Interviewer: An arginine sits on one of the target's strands, between a leucine-rich patch and a polar loop. What protein is this?

Designer: Signal peptidase I from an Armatimonadota bacterium, possibly just one domain of it. All structures and binding effects here are model predictions, not experimental findings.

Interviewer: The target sequence is: MRWRRWLYFAGAVLAVRALNPASIAVVEGHSMEPTLRNGQLFVVDRLRYRLAPVSRGDVIAFRHGHDIYVKRVVALGGETVWLLVRPATQSVELIEPPLVRPLRRATARHPSLGYLERQVVPQGHVFVVGDHRRVSYDSRDFGPVPLAAVSGRAYW

The starting minibinder is: SDEAEKLIKALRELMRRFEEDVIEAIERKRRKSKSVGFDSRNVILARTKEEFQKIFKEMVEDLREEMEEEQ

How do they meet?

Designer: The binder has 71 residues, so any higher number belongs to the target. Binder helix 1 runs past P98, I95, E93 and that arginine, R86. Helix 2 faces the target stretch from R101 to L113.

Interviewer: What does the substitution I55H do?

Designer: It underperforms badly in silico. I55 packs against H110 and L113, whereas the mutant has no reliable binding pose. A polar ring probably suits that spot less than a branched hydrocarbon. The starting design remains the baseline.

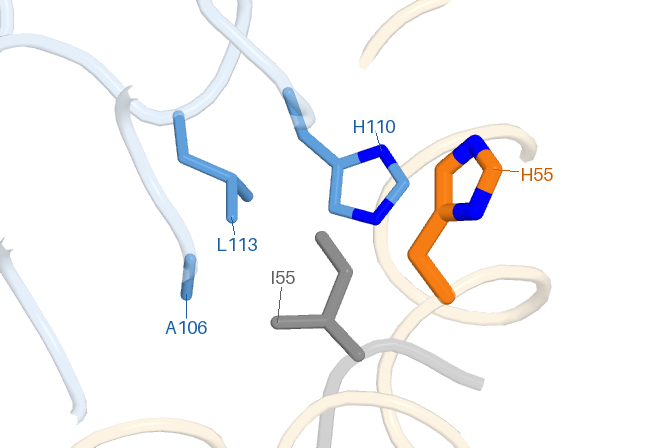
I55H near A106, H110 and L113, with the old side chain gray, the new one orange and target residues blue. Here and below, any dashes link polar atoms that lie close in one sampled model; the discussion ignores those that don't recur across predictions.

Interviewer: And E58N?

Designer: A predicted loss. E58 forms a salt bridge with R109 and a hydrogen bond with H110, and the mutant cannot be placed with confidence. Asparagine is shorter and uncharged, so it likely cannot serve both partners.

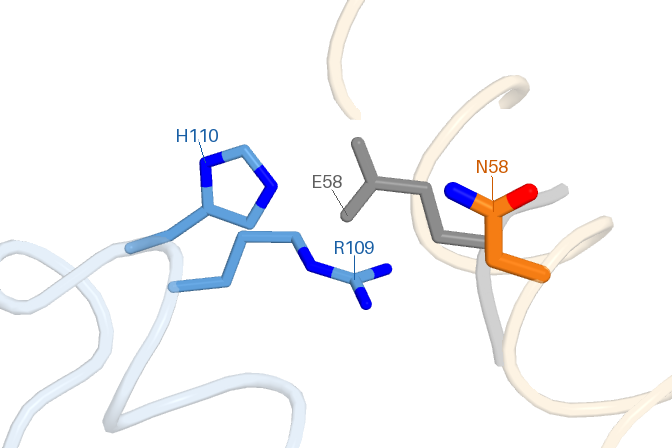
E58N beside R109 and H110.

Interviewer: What about L7P?

Designer: It scores level with the baseline and is not kept. Proline touches P98 as leucine does, and binder R28 gains a hydrogen bond to Q90. Proline often disrupts helices, but may be tolerated this near the start of one.

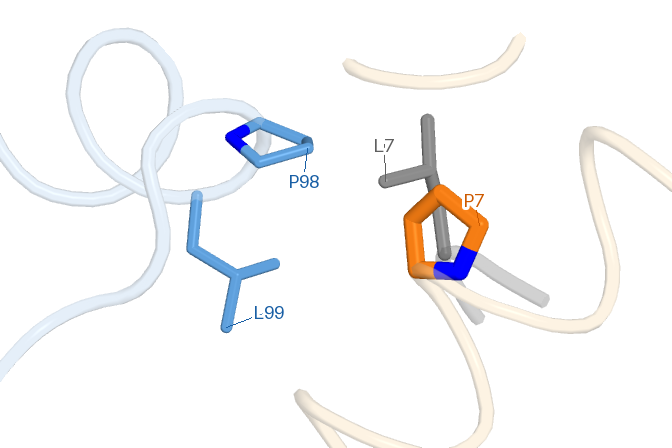
L7P near P98 and L99.

Interviewer: How does K6R fare?

Designer: It outperforms in silico and becomes the baseline. K6 has no lasting target contact, while R6 forms a salt bridge with E96. The charge is unchanged, so arginine's reach and broad guanidinium group probably make the difference.

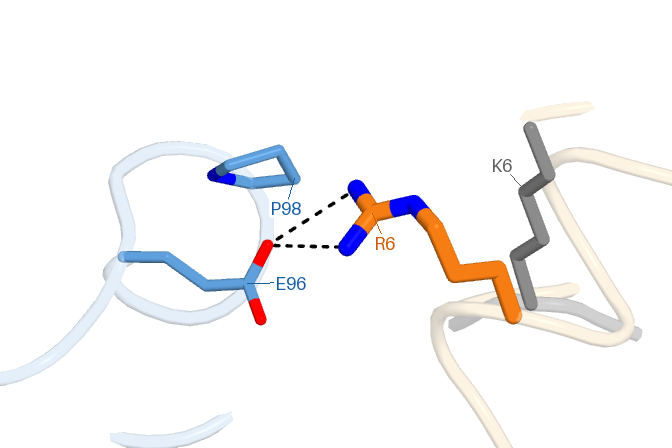
K6R near E96 and P98.

Interviewer: What about R6L, L7D, F18L and E58R together?

Designer: The calculation disfavors them. L6 gives up the E96 salt bridge, D7 touches P98 but not L99, and R58 puts a positive charge beside R109. L18 trades L113 for E93 and a backbone hydrogen bond to R86. The charge changes are plausible culprits, but none is isolated.

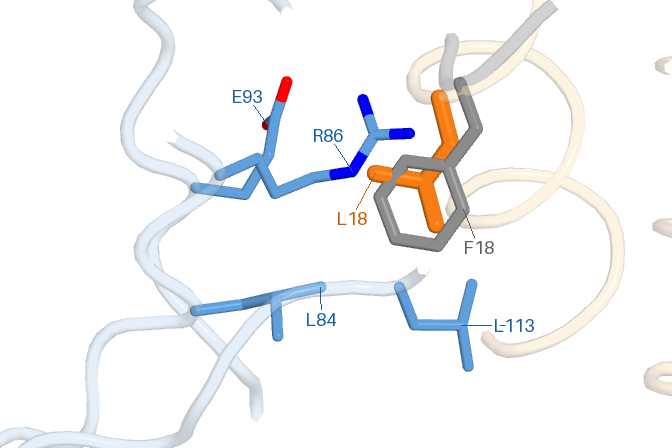
F18L among L84, R86, E93 and L113.

Interviewer: And L7Q, A10L, L14M and E24S?

Designer: This mutant scores below the baseline. Q7 loses L99, and M14 shifts from E93 and I95 toward L99, keeping L103. L10 settles against E96, and S24 hydrogen-bonds to R134. The R6 salt bridge disappears, perhaps because L10 crowds E96.

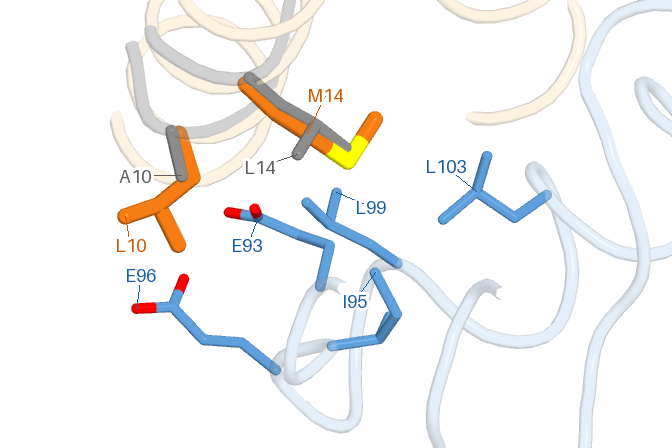
L14M and A10L with E93, I95, E96, L99 and L103.

Interviewer: What does F18L do alone?

Designer: It is predicted to boost binding, and it is carried forward. Leucine keeps phenylalanine's contacts with L84 and R86, exchanges L113 for E93, and adds the backbone hydrogen bond to R86. Binder E24 gains a salt bridge with R134, though the L14 contact with L103 and the E66 salt bridge with R101 go. The smaller side chain may let the helix sit closer to the strands.

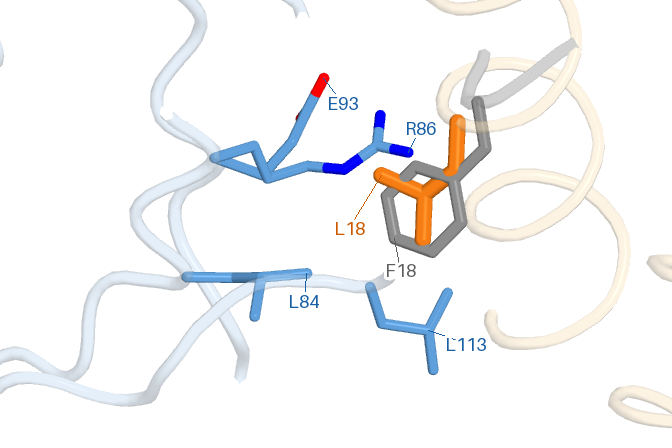
F18L with L84, R86, E93 and L113.

Interviewer: What happens with L18A, A25Y, M59A and E66Q?

Designer: A predicted gain, so this mutant becomes the baseline. A18 and A59 give up their packing and only graze the target. Y25 rests on A88 rather than T89, and Q66 stays against R101 while hydrogen-bonding to the P98 backbone, something its amide can do as a donor. Binder L7, L11 and M15 pick up L99, L103 and L113 respectively, while F52 and I55 let go of L113 and E24 loses its salt bridge. No single substitution can take the credit.

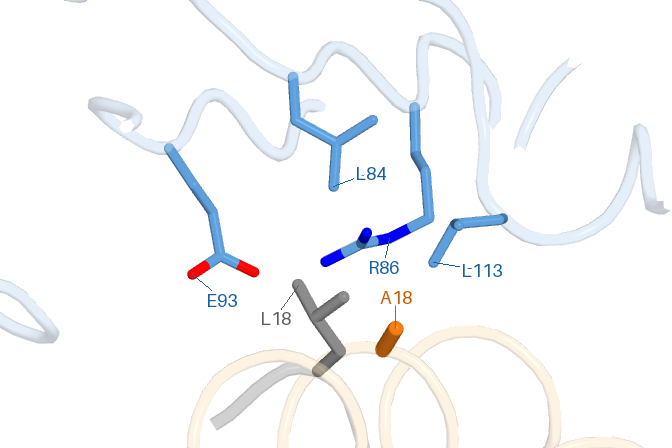
L18A near L84, R86, E93 and L113.

Interviewer: How about L7F?

Designer: It is strongly disfavored by the calculation. Leucine lies against both P98 and L99, phenylalanine only against P98. A rigid ring may fit poorly here, though that small change in contacts hardly explains so large a drop.

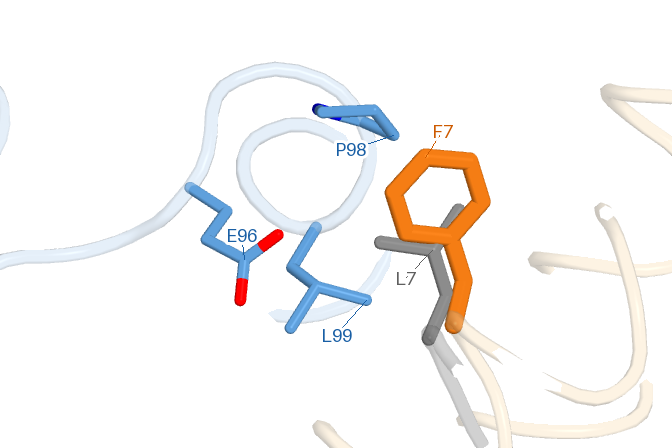
L7F beside E96, P98 and L99.

Interviewer: And L7F with L11V, A18S and L63I?

Designer: Far below the baseline, with no dependable pose. In the baseline, L11 packs on L103, and L63 on L99 and P102. Valine and isoleucine branch near the backbone and could disturb that fit, but L7F alone already brings a large predicted loss.

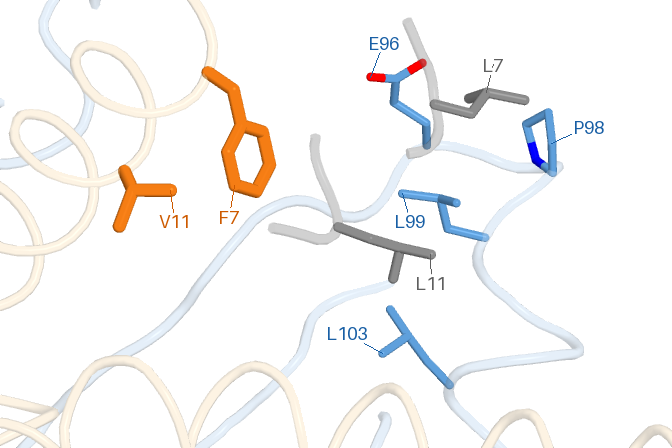
L7F and L11V overlaid on the baseline pose, near E96, P98, L99 and L103.

Interviewer: What about L11Y, M15I, A18D and Q66S?

Designer: They are predicted to diminish binding sharply, and the pose is uncertain. The substitutions alter the side chains meeting L103, L113 and the P98 backbone, and would put an acid near E93. Any of these could contribute.

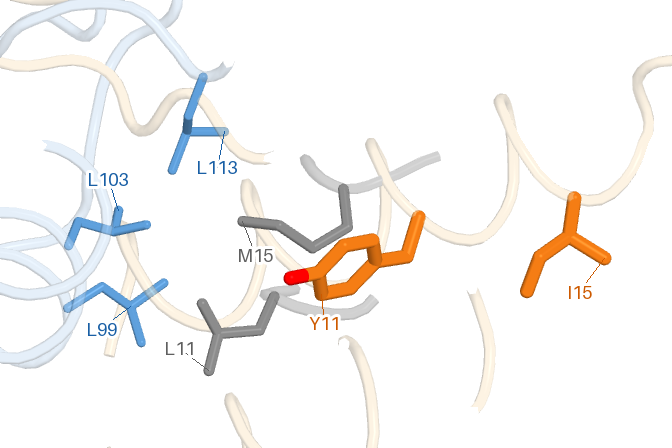
L11Y and M15I overlaid on the baseline pose, near L99, L103 and L113.

Interviewer: And L14V, R17Y, D62K and L63Q?

Designer: A large predicted loss, again without a trustworthy pose. R17 normally pairs with E93, and D62 with R105 and R109. Tyrosine removes one charge and lysine reverses the other, which likely hurts. The mutant also shrinks the side chain against I95 and makes the one against L99 polar.

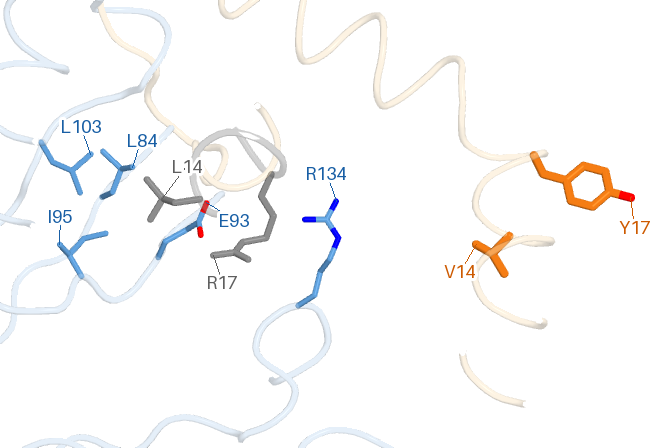
L14V and R17Y overlaid on the baseline pose, with L84, E93, I95, L103 and R134.

Interviewer: What does D21Q do?

Designer: It underperforms heavily in silico. D21 forms a salt bridge with R86, hydrogen-bonds to S91 and touches T89. With the longer, neutral glutamine, no convincing pose emerges. That suggests the short carboxylate is valuable despite the like charge of nearby E93.

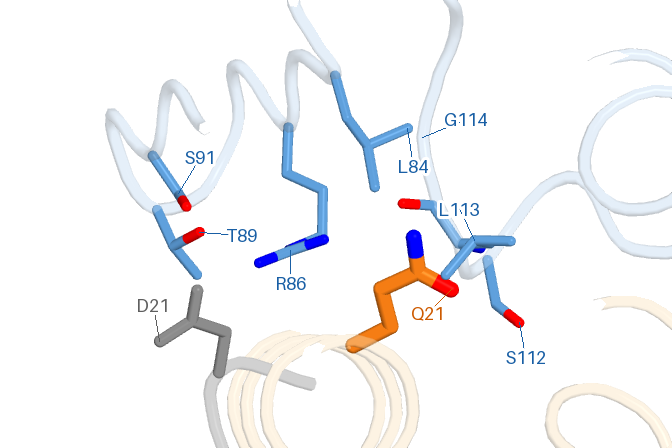
D21Q overlaid on the baseline pose, with R86, T89 and S91 among the residues drawn.

Interviewer: And D21K?

Designer: It also scores far below the baseline, and its placement is unresolved. Lysine would bring positive charge toward R86. Since neutral glutamine fares badly too, losing the aspartate's interactions may be explanation enough.

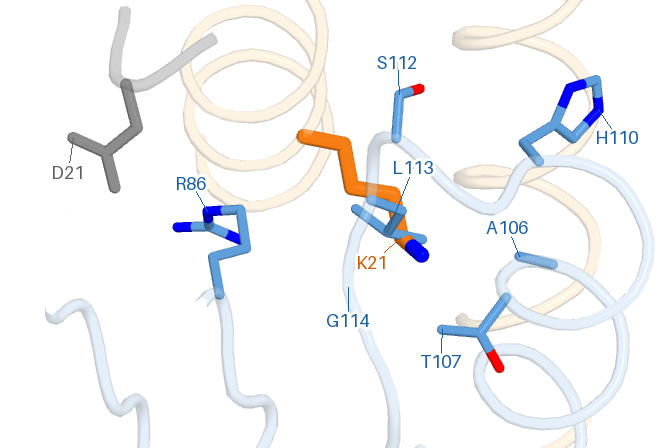
D21K overlaid on the baseline pose, with R86, H110, S112 and L113 among the residues drawn.

Interviewer: What about going back with A18L?

Designer: The calculation is indifferent, so alanine stays. Leucine recovers L84, R86, E93 and the backbone hydrogen bond, and F52 and I55 return to L113. Meanwhile L11, M15 and Y25 lose their packing. These look like comparable arrangements, so L18A is unlikely to explain the earlier predicted gain by itself.

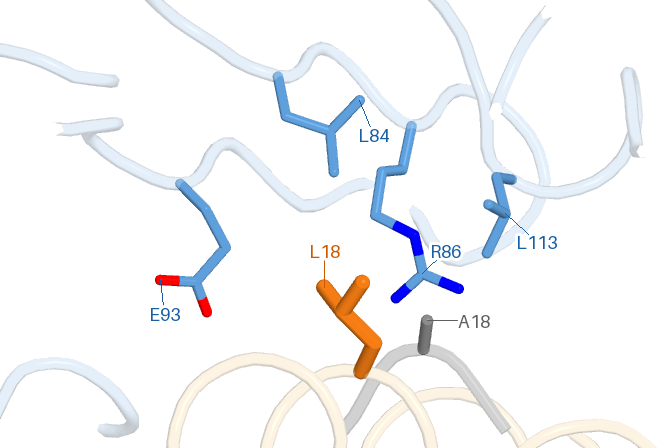
A18L among L84, R86, E93 and L113.

Interviewer: How does A10S fare?

Designer: There is no appreciable predicted change, and it is not adopted. Alanine only brushes E96 and L99, while serine hydrogen-bonds to E96. That bond may simply replace one with water.

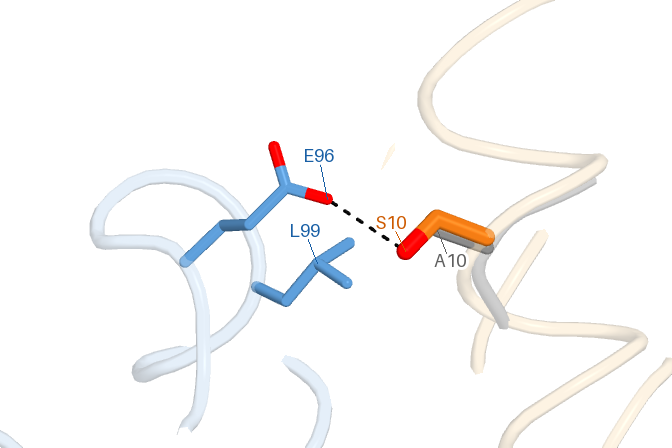
A10S beside E96 and L99.

Interviewer: And A10P, E20H, V22L and F52E?

Designer: The mutant is heavily disfavored by the calculation and has no reliable pose. E20H removes the acid paired with R134, proline could kink helix 1, and F52E brings a charge near L113. V22 scarcely reaches the target. The damage might lie in the binder's fold as well as its interface.

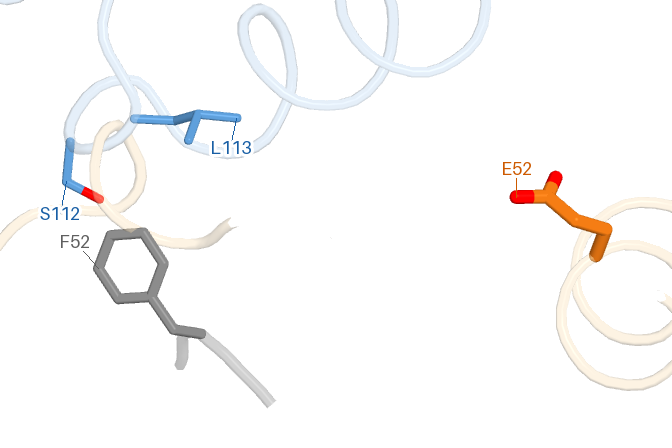
F52E overlaid on the baseline pose, near S112 and L113.

Interviewer: What does A59L do?

Designer: It roughly ties in silico, so the baseline stands. Leucine packs against P102, L103 and A106, where alanine only skims P102. But L11 loses L103, and D62 loses P102 and its salt bridge with R105. The changes appear to cancel.

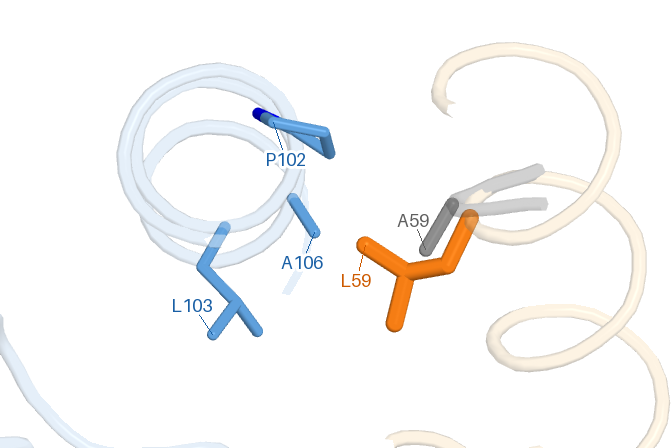
A59L against P102, L103 and A106.

Interviewer: What about L7H, F52Y, E65D and Q66L?

Designer: They are predicted to diminish binding greatly. H7 misses L99, and D65 has no lasting contact. L66 packs on R101 and P102 but cannot donate the hydrogen bond to P98, and binder E69 loses its salt bridge with R101. Y52 gains L113, and A18 and D21 gain contacts with R86 and R134 respectively, apparently without compensating. H7 echoes the ring of L7F, though its share is unknown.

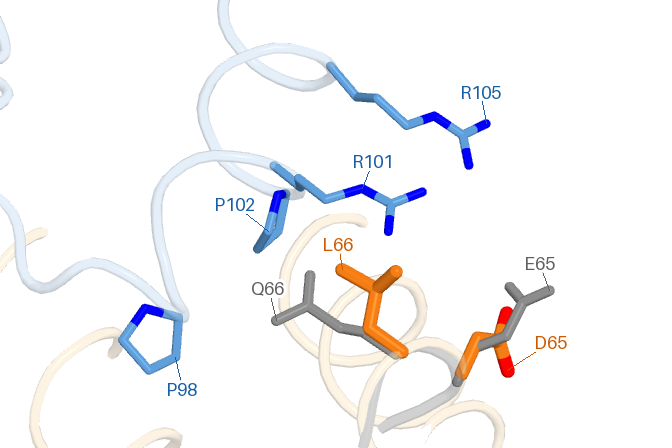
Q66L and E65D near P98, R101, P102 and R105.

Interviewer: Which design comes out best overall?

Designer: The one carrying K6R, F18A, A25Y, M59A and E66Q relative to the start. It far outperforms the starting design in silico, with a confidently predicted interface.

Its sequence is: SDEAERLIKALRELMRRAEEDVIEYIERKRRKSKSVGFDSRNVILARTKEEFQKIFKEAVEDLREQMEEEQ

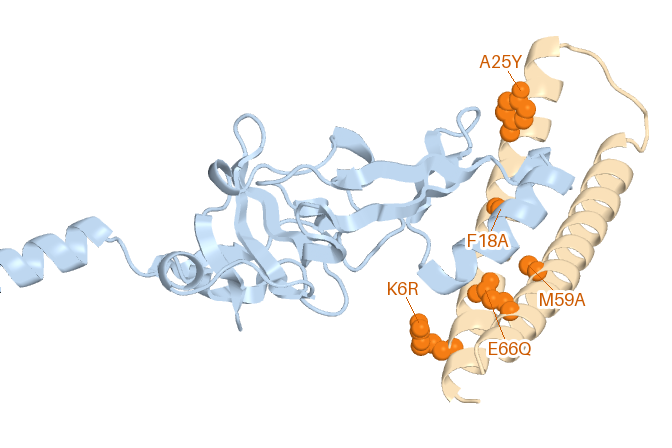
The final complex, with the target pale blue, the binder pale orange and side chains that differ from the start as orange spheres.

Interviewer: So what does this target want from a binder?

Designer: The predictions favor acids facing its arginines. Single substitutions support aspartate at binder position 21, for R86 and S91, and glutamate at 58, for R109 and H110. E20, D62 and E69 extend that pattern, with less direct evidence. Opposite the target's acids, arginine is preferred to lysine at 6, for E96, and R17 pairs with E93.

Between the charges, the predictions favor aliphatic packing: leucine at 7 and isoleucine at 55, with L11, L14, M15 and L63 covering the target's hydrophobic patch. Position 18 does better with leucine than phenylalanine, and in the final design both 18 and 59 accept alanine or leucine. Y25 and Q66 belong to the best design, but are supported only as part of a group.

The calculations argue against phenylalanine at 7, histidine at 55, and neutralizing or reversing the acids at 21 and 58. They also give little reward for a new contact that displaces an existing one.